Biochemist: The target is the Glu S.griseus protease inhibitor from rosids: MADVCSDTGKSSWPELVGINGEVAAKIIVRENPKVGAGIVKEGMMVTMDFRCDRVRVWVDKYGIVKNIPHIG

The starting nanobody is: EVQLLESGGGEVQPGGSLRLSCAASGFTISSADMSWYRQAPGKQREWVSTIFSDGSTYYAESVKGRFTISRDNAKNTLYLQMSSLRAEDTAVYYCAKGPDGGWYSIESEDFVGYWGQGTLVTVKP

Modelled complex:
């Protein structure tokens, strides 16, 4: 895992914590159209891999972003 | 079952216009994110345009100002209006539905949920 993502554009969205997860995911793909962004409920099991084209938007049971979304 | 059926491809002269249609079944098109992709012979498939469920639209730089994505919710049909066509627009055009389960994407085909069969557009030199 030495090869980091080249030219991925914006890679982190700290400003989106506390907003609706669907709104956040749409903002993310609009600001970096090379990624996909998806809602992941807090506590769900996810793969331990790293991807340069993926942003997981972690939300609480009300759909509110709880963690800083970032490429990974 | 989700199905996407493209039509409207054909031969046109440079500078001409063509409208592609994608008839959707198995879901309501207005509730989905929909895209067009194209693949020229010998090239990787590339993103052309996306319309999100909320109606917002996005275009690849190479087609911006010449192509318009739209939909007719009553007919459950996605459209791509192509104008000022050029030889480099020659490709098989694919209709695509975004993924199920809360994923959003614009340019990345790795997040496409469903593909149509494609319709060929040939812009004659």
């Amino acid at each position: 895992m030495a090869d980091v993502c080249s030219d991925t554009g914006k890679s982190s969205w700290p400003e989106l914590v506390g907003i609706n997860g669907e709104v956040a995911a749409k903002i993310i793909v609009r600001e970096n159209p090379k990624v996909g962004a998806g809602i992941v409920k807090e506590g769900m099991m996810v793969t331990m891999d790293f991807r340069c084209d993926r942003v997981r938007v972690w939300v609480d049971k009300y759909g509110i972003v709880k963690n800083i979304p970032h490429i990974g | 079952e989700v199905q996407l059926l493209e039509s409207g491809g054909g031969e046109v002269q440079p500078g001409g216009s063509l409208r592609l249609s994608c008839a959707a079944s198995g879901f309501t098109i207005s509730s989905a994110d929909m895209s067009w992709y194209r693949q020229a012979p010998g090239k990787q498939r590339e993103w052309v345009s996306t319309i999100f469920s909320d109606g917002s639209t996005y275009y690849a730089e190479s087609v911006k100002g010449r192509f318009t994505i739209s939909r007719d919710n009553a007919k459950n049909t996605l459209y791509l209006q192509m104008s000022s066509l050029r030889a480099e627009d020659t490709a098989v055009y694919y209709c695509a539905k975004g993924p199920d389960g809360g994923w959003y994407s614009i340019e990345s085909e790795d997040f496409v949920g469903y593909w149509g069969q494609g319709t060929l557009v040939t812009v004659k030199p």

Structural biologist: The structures and binding effects here, however plausible, are computed rather than measured.

Biochemist: With each chain numbered sequentially, what does the nanobody swap F111S do?

Structural biologist: It is predicted to impair binding severely. Phe111, in the binder's CDR3 loop, rests against the target's Gly36, Asp53 and Arg54. With serine there, the nanobody cannot be placed reliably. Glycine leaves backbone exposed for a flat ring to cover, and serine is probably too small for that job.

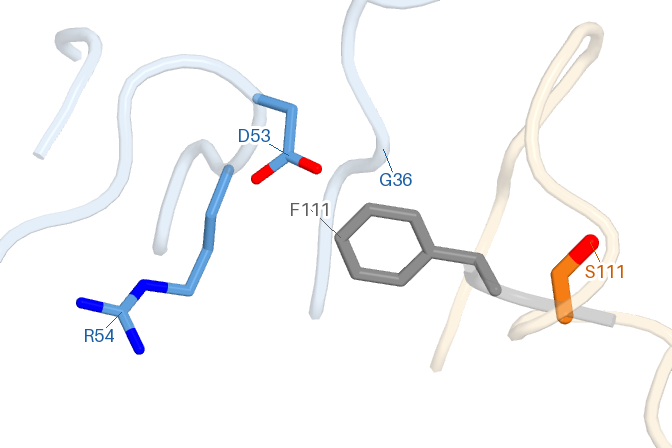
F111S beside target Gly36, Asp53 and Arg54, with the old side chain gray, the new one orange and target residues blue. Each close-up shows one of several predicted models, with close polar atoms joined by dashes; a bond that most other predictions lack is treated as absent in the text.

Biochemist: What about reversing the neighboring charge with D110R?

Structural biologist: That mutant comes out ahead in the prediction and becomes the running best. Binder Asp110 forms a salt bridge with target Arg51 but sits near the like charge of Asp53. Arginine reverses the arrangement, pairing with Asp53 while approaching Arg51. Each has an attraction and a repulsion, so the contacts alone don't explain the gain.

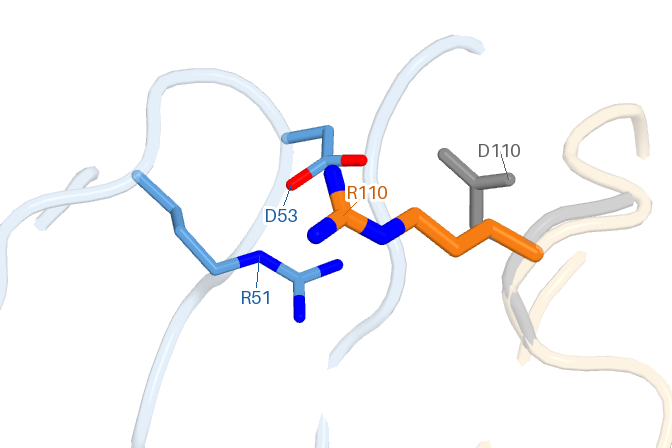
D110R with target Arg51 and Asp53.

Biochemist: Keeping Arg110, how does F111Q fare?

Structural biologist: It is predicted to destabilize the complex greatly. The ring that covers target Gly36, Asp53 and Arg54 is gone, and no trustworthy binding arrangement emerges. Glutamine reaches farther than serine, but a flexible polar chain seems a poor substitute for an aromatic face.

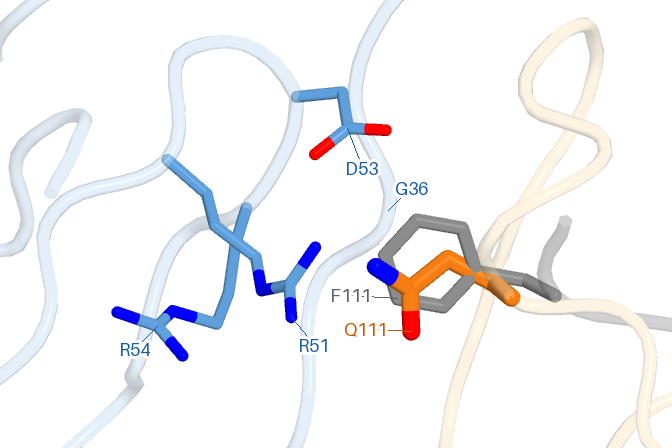
F111Q near target Gly36, Arg51, Asp53 and Arg54.

Biochemist: And S53D+Y104F, in CDR2 and CDR3?

Structural biologist: Predicted binding is about unchanged, so neither swap is kept. The binder's Ser53 has no lasting contact, whereas aspartate there forms a salt bridge with target Lys26. Binder Phe104 keeps tyrosine's packing along the target helix at Glu22, Ala25, Lys26 and Val29, and its backbone hydrogen bond with Ala37, but loses the hydrogen bond to Glu22. The gain and loss may cancel.

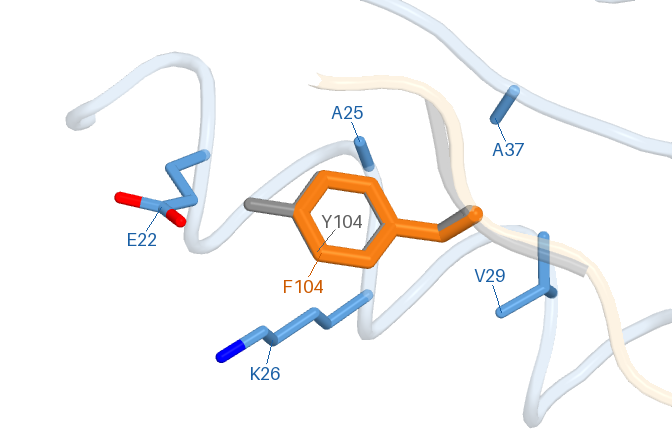
Y104F with target Glu22, Ala25, Lys26, Val29 and Ala37.

Biochemist: What happens with I106V+F111Y?

Structural biologist: The pair is expected to hurt. Binder Ile106 touches target Val29 and Arg30, while the shorter valine touches Val29 and Pro33. Tyr111 stays over target Gly36 but trades packing against Asp53 and Arg54 for a hydrogen bond to the Asp53 backbone. Binder Tyr104 also loses its hold on target Glu22. This mutant alone can't tell us which swap is responsible.

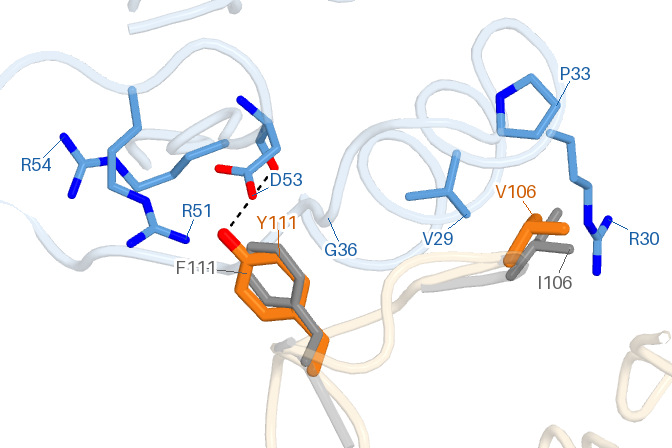
I106V+F111Y among target Val29, Arg30, Pro33, Gly36, Asp53 and Arg54.

Biochemist: How about W103I, earlier in CDR3?

Structural biologist: It falls far behind in the prediction. Binder Trp103 spans target strand residues Gly36, Ala37, Gly38, Arg54 and Val55, and the isoleucine mutant has no dependable docked position. Hydrophobicity alone appears insufficient: this glycine-rich patch probably needs a broad, flat partner.

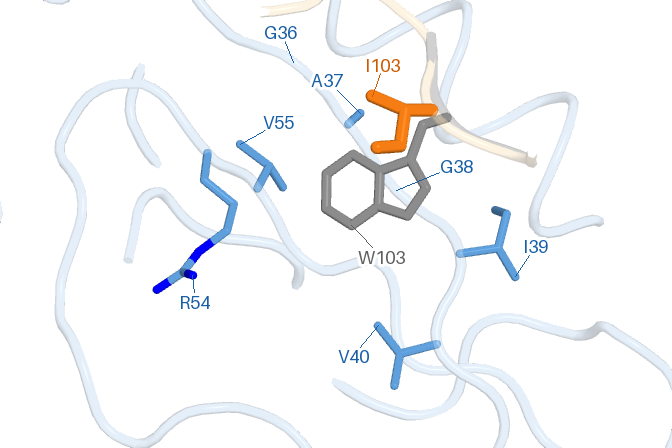
W103I against target Gly36, Ala37, Gly38, Arg54 and Val55.

Biochemist: What does Y104H+I106L give?

Structural biologist: It is predicted to improve binding, and both swaps join Arg110 in the running best. His104 no longer touches target Ala25, but keeps the hydrogen bonds with Glu22 and the Ala37 backbone, and still lies against Glu22, Lys26 and Val29. Leu106 meets target Val29 and Pro33 instead of Val29 and Arg30. Elsewhere, binder Phe52 gains packing against target Lys26, and binder Glu107 against target Lys34. A smaller polar ring may let the loops settle closer, though the pair doesn't separate the swaps.

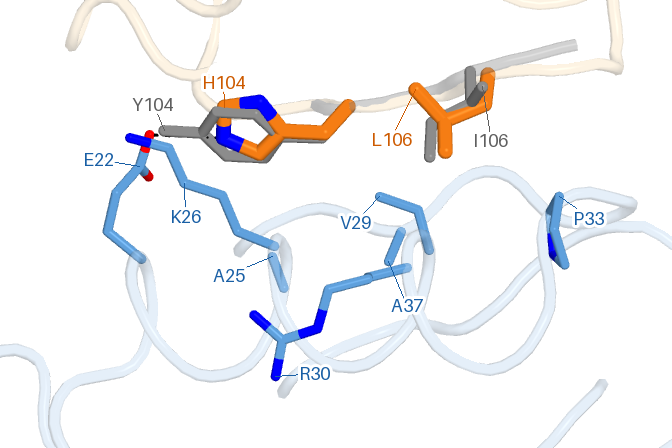
Y104H+I106L with target Glu22, Ala25, Lys26, Val29, Arg30, Pro33 and Ala37.

Biochemist: On that background, what of W103Y+S105V?

Structural biologist: A large loss of binding is predicted. Tyr103 touches the same target residues as tryptophan, and Val105, like serine, only grazes target Val29, Val35 and Gly36. Binder His104 loses packing against target Glu22, as does binder Glu107 against target Lys34. These shifts hardly account for so large a drop. The smaller ring may cover the strands less fully, or the branched valine may strain the loop.

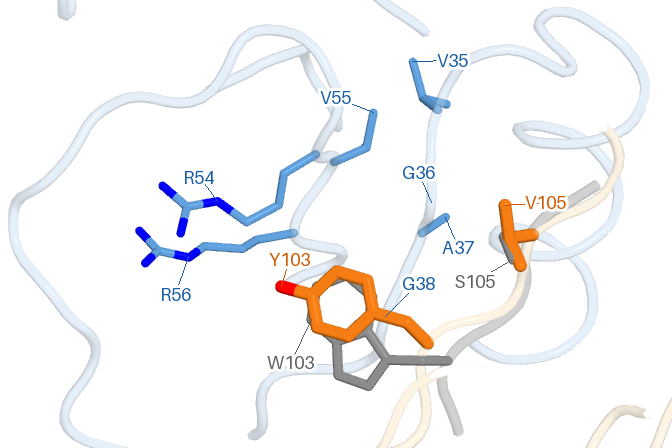
W103Y+S105V beside target Val35, Gly36, Ala37, Gly38 and Arg54.

Biochemist: And the same tyrosine in D54W+W103Y?

Structural biologist: This combination is predicted to destabilize the complex. The binder's Asp54, in CDR2, forms a salt bridge with target Lys26, which tryptophan replaces with simple packing. Tyr103 again keeps its neighbors, but binder Phe52 loses target Lys26 and binder His104 loses target Glu22. Both Tyr103 mutants trail, which suggests a preference for tryptophan, although neither isolates that swap.

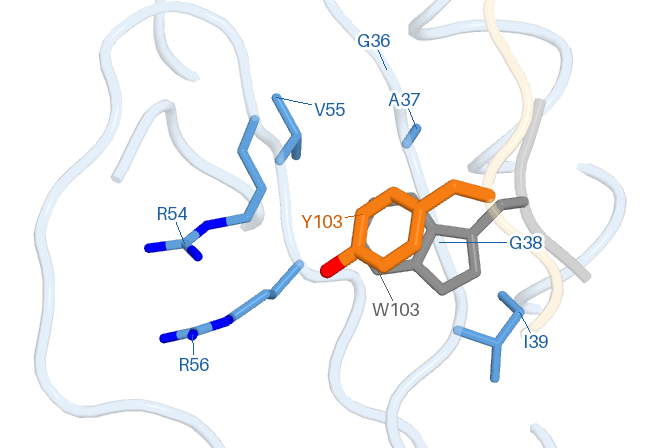
W103Y with target Gly36, Ala37, Gly38 and Arg54.

Biochemist: How does S105T+E107D compare?

Structural biologist: It comes out far behind in the prediction. Thr105 makes only glancing contact, as serine does. Asp107 retains glutamate's backbone hydrogen bond with target Pro33, its packing against Pro33 and Lys34, and its salt bridge to Lys34. Binder Ser108 gains contact with that lysine, while His104 stops packing against target Glu22. The contacts leave the drop unexplained. A shorter acid or a branched residue at 105 might distort the loop.

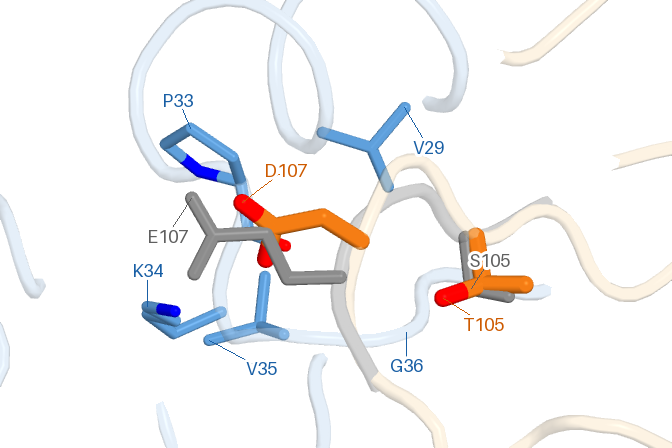
S105T+E107D near target Val29, Pro33, Lys34, Val35 and Gly36.

Biochemist: What does F111Y do by itself?

Structural biologist: It comes out about level in the prediction, so Phe111 stays. Tyrosine still covers target Gly36, and its hydrogen bond to the Asp53 backbone plausibly offsets the lost packing against Asp53 and Arg54. That casts suspicion on valine in I106V+F111Y, though the background differs.

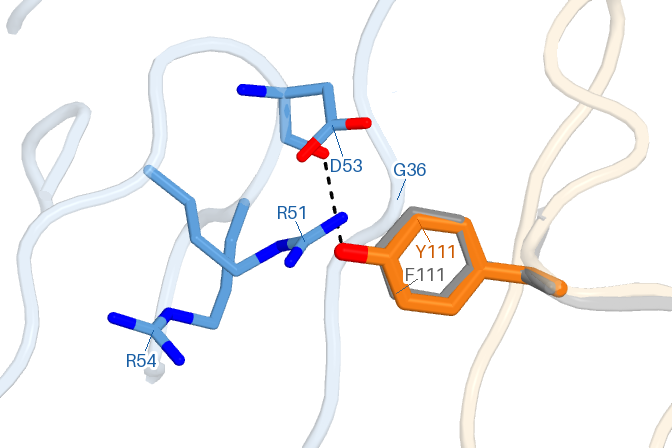
F111Y with target Gly36, Arg51, Asp53 and Arg54.

Biochemist: What if two acids become neutral, in D54S+E107T?

Structural biologist: That is predicted to impair binding. Binder Ser54 scarcely reaches target Lys26, so that salt bridge disappears. Thr107 still touches target Pro33 and hydrogen-bonds to its backbone, but gives up the bridge and packing with Lys34. Binder Phe52, His104 and Leu106 also lose some contact with the target helix. Pairing these lysines with acids probably matters, but I can't divide the cost between the swaps.

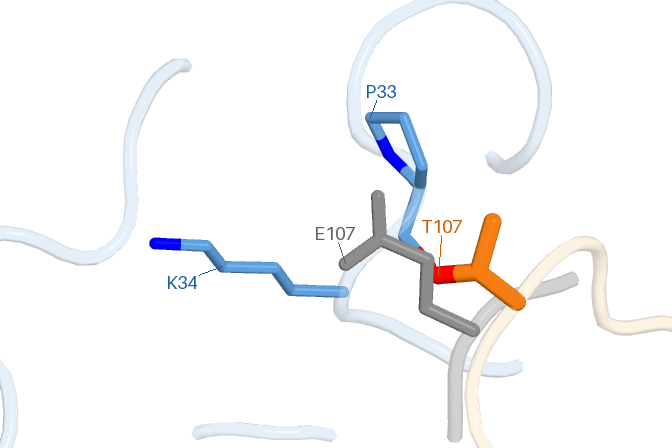
E107T beside target Pro33 and Lys34.

Biochemist: And going back to isoleucine with L106I?

Structural biologist: Little change in binding is expected, and the running best keeps leucine. Either side chain lies against target Val29 and Pro33. Binder Phe52 and Asp54 lose their contacts with target Lys26 at no evident cost, so that salt bridge may be dispensable. The result also points to histidine as the likelier source of the gain in Y104H+I106L.

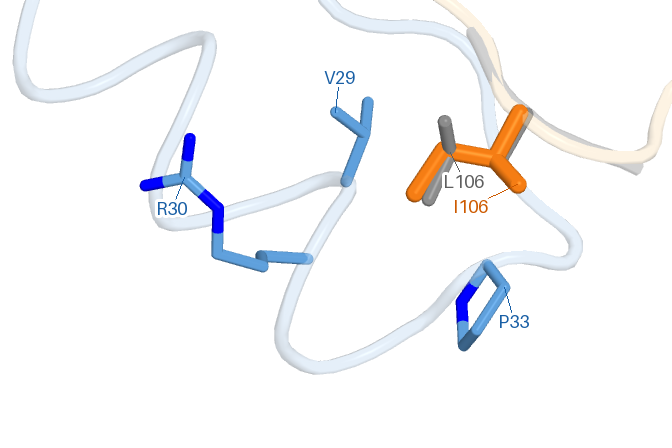
L106I with target Val29, Arg30 and Pro33.

Biochemist: What about S108N+F111Y?

Structural biologist: This mutant is predicted to stabilize the complex and becomes the running best. Binder Ser108 only brushes target Pro33, Lys34 and Asp53, whereas asparagine's longer amide hydrogen-bonds to the Lys34 backbone and to Asp53. Tyr111 again covers target Gly36 and exchanges its other packing for a bond to the Asp53 backbone. Binder His104 and Glu107 shed some packing. Since F111Y alone is neutral on the same background, Asn108 probably supplies the gain, perhaps in cooperation with tyrosine.

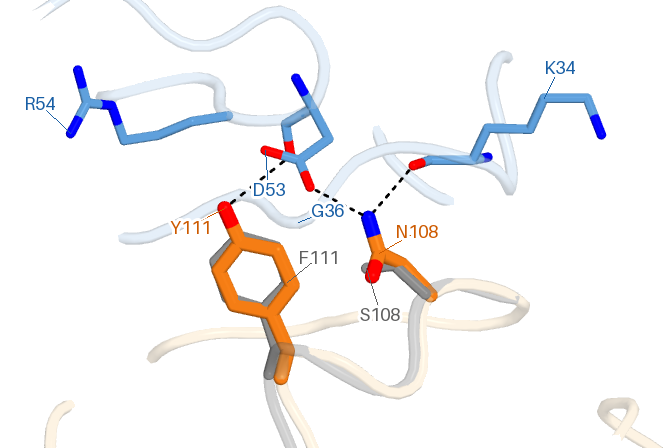
S108N+F111Y among target Lys34, Gly36, Asp53 and Arg54.

Biochemist: With both carried forward, how does Y111T fare?

Structural biologist: It is expected to hurt badly. Threonine hardly reaches target Gly36 and loses the hydrogen bond to the Asp53 backbone. Binder Asn108 picks up a bond to that backbone, but apparently cannot make up for the missing ring. As with serine, a hydroxyl on a short side chain seems inadequate.

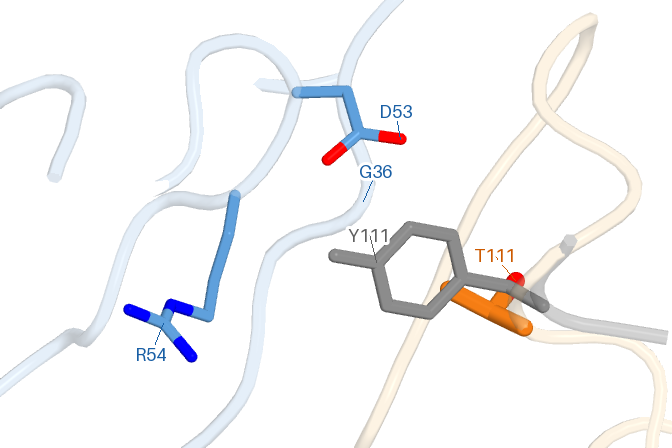
Y111T with target Gly36, Asp53 and Arg54.

Biochemist: And E107Y+Y111K?

Structural biologist: The prediction puts it far behind, with no reliable placement from which to read new contacts. The swaps remove both the acid that pairs with target Lys34 and the ring over target Gly36. Either loss could matter, and the result fits the other mutants lacking an aromatic residue at 111.

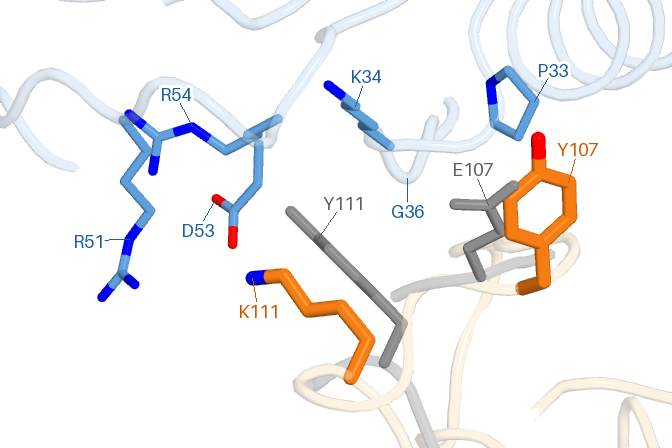
E107Y+Y111K near target Pro33, Lys34, Gly36, Asp53 and Arg54.

Biochemist: What about a different ring, Y111H?

Structural biologist: It is predicted to impair binding, though less than threonine. Histidine keeps contact with target Gly36 but lacks tyrosine's bond to the Asp53 backbone. Binder Asn108 again bonds to that backbone, while binder Phe52 loses target Val29. The smaller, more polar ring seems only a partial substitute for phenylalanine or tyrosine.

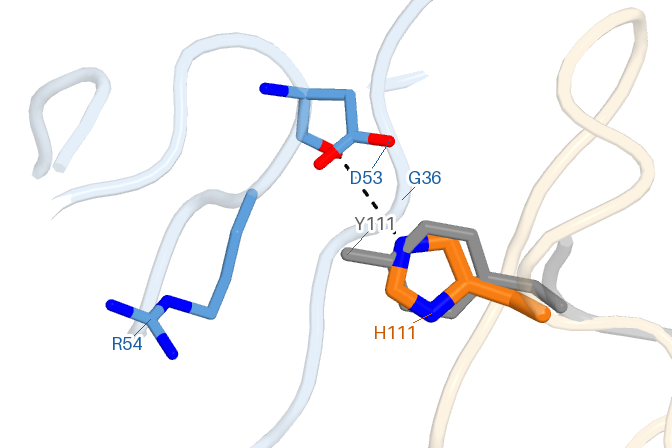
Y111H beside target Gly36, Asp53 and Arg54.

Biochemist: What happens when H104Y+R110D restores two starting residues?

Structural biologist: Predicted binding stays about the same, and the running best stands. Tyr104 gains packing against target Ala25 but lacks histidine's hydrogen bond to Glu22. Asp110 pairs with target Arg51 and again lies near Asp53. Binder Gly102 gains a backbone hydrogen bond with target Ile39, while binder Phe52 loses target Val29. Given the earlier gains, the advantages of His104 and Arg110 may depend on the surrounding residues.

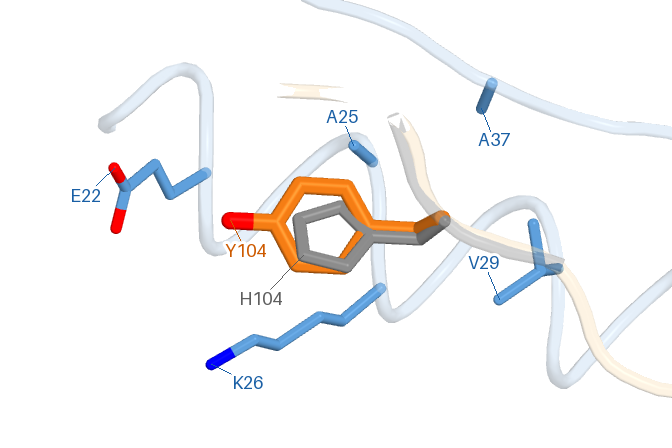
H104Y with target Glu22, Ala25, Lys26, Val29 and Ala37.

Biochemist: How does E107R+R110G do?

Structural biologist: It is predicted to destabilize the complex sharply. Arg107 keeps the backbone hydrogen bond and packing with target Pro33, but cannot form glutamate's salt bridge to Lys34. Gly110 gives up the bridge to target Asp53 and makes no consistent contact, although binder Tyr111 gains packing against that aspartate. Losing the charge pairs is a likely cause, and glycine may also loosen the loop.

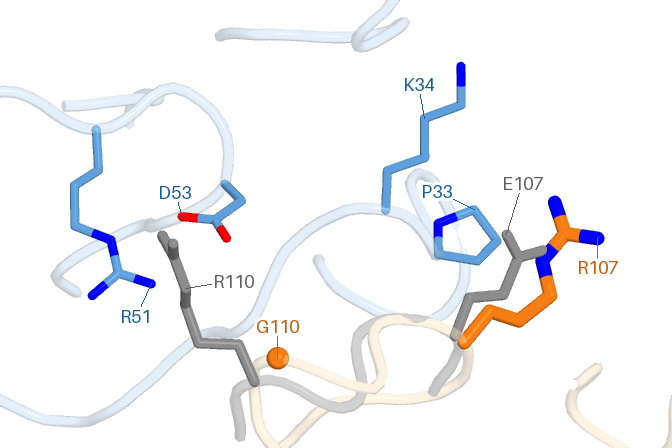
E107R+R110G with target Pro33, Lys34, Arg51 and Asp53.

Biochemist: Which design ranks highest overall?

Structural biologist: The one carrying Y104H+I106L+S108N+D110R+F111Y. It comes out far ahead of the start in the prediction, with a confidently modelled interface. Its sequence is: EVQLLESGGGEVQPGGSLRLSCAASGFTISSADMSWYRQAPGKQREWVSTIFSDGSTYYAESVKGRFTISRDNAKNTLYLQMSSLRAEDTAVYYCAKGPDGGWHSLENERYVGYWGQGTLVTVKP

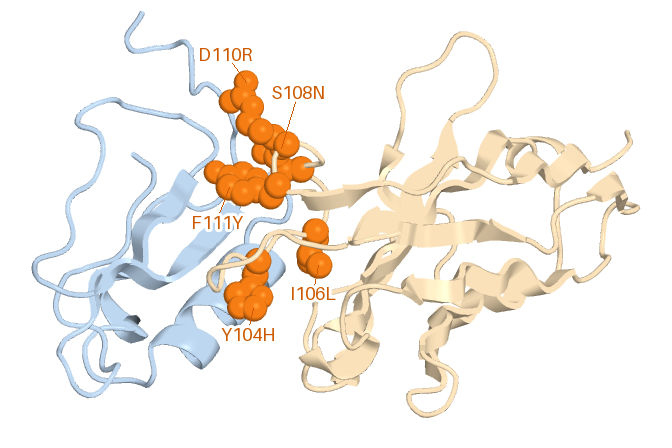
The whole final complex, with the target pale blue, the binder pale orange and side chains that differ from the start as orange spheres.

Biochemist: So what does this target want from a binder?

Structural biologist: The predictions favor a CDR3 that lays aromatic rings over the target's strands: tryptophan at 103 across Gly36 to Gly38, and phenylalanine or tyrosine at 111 over Gly36. Against the target helix, they favor a ring at 104, such as histidine or tyrosine, with its backbone bonded to target Ala37, and leucine or isoleucine at 106. Binder Phe52, Asp54 and Tyr58 add CDR2 contacts along that helix.

At the target's loops, the favored binder residues are Glu107, pairing with target Lys34, and Asn108, linking the Lys34 backbone with target Asp53. Binder position 110 can pair through arginine or aspartate, with arginine ahead in the only direct comparison.

The clearest things to avoid, by these predictions, are non-aromatic residues at 103 or 111, and histidine at 111. Tyrosine at 103, branching at 105, valine at 106, glycine at 110 and replacing the binder's Glu107 or Asp54 also look unfavorable, though that evidence comes only from paired swaps.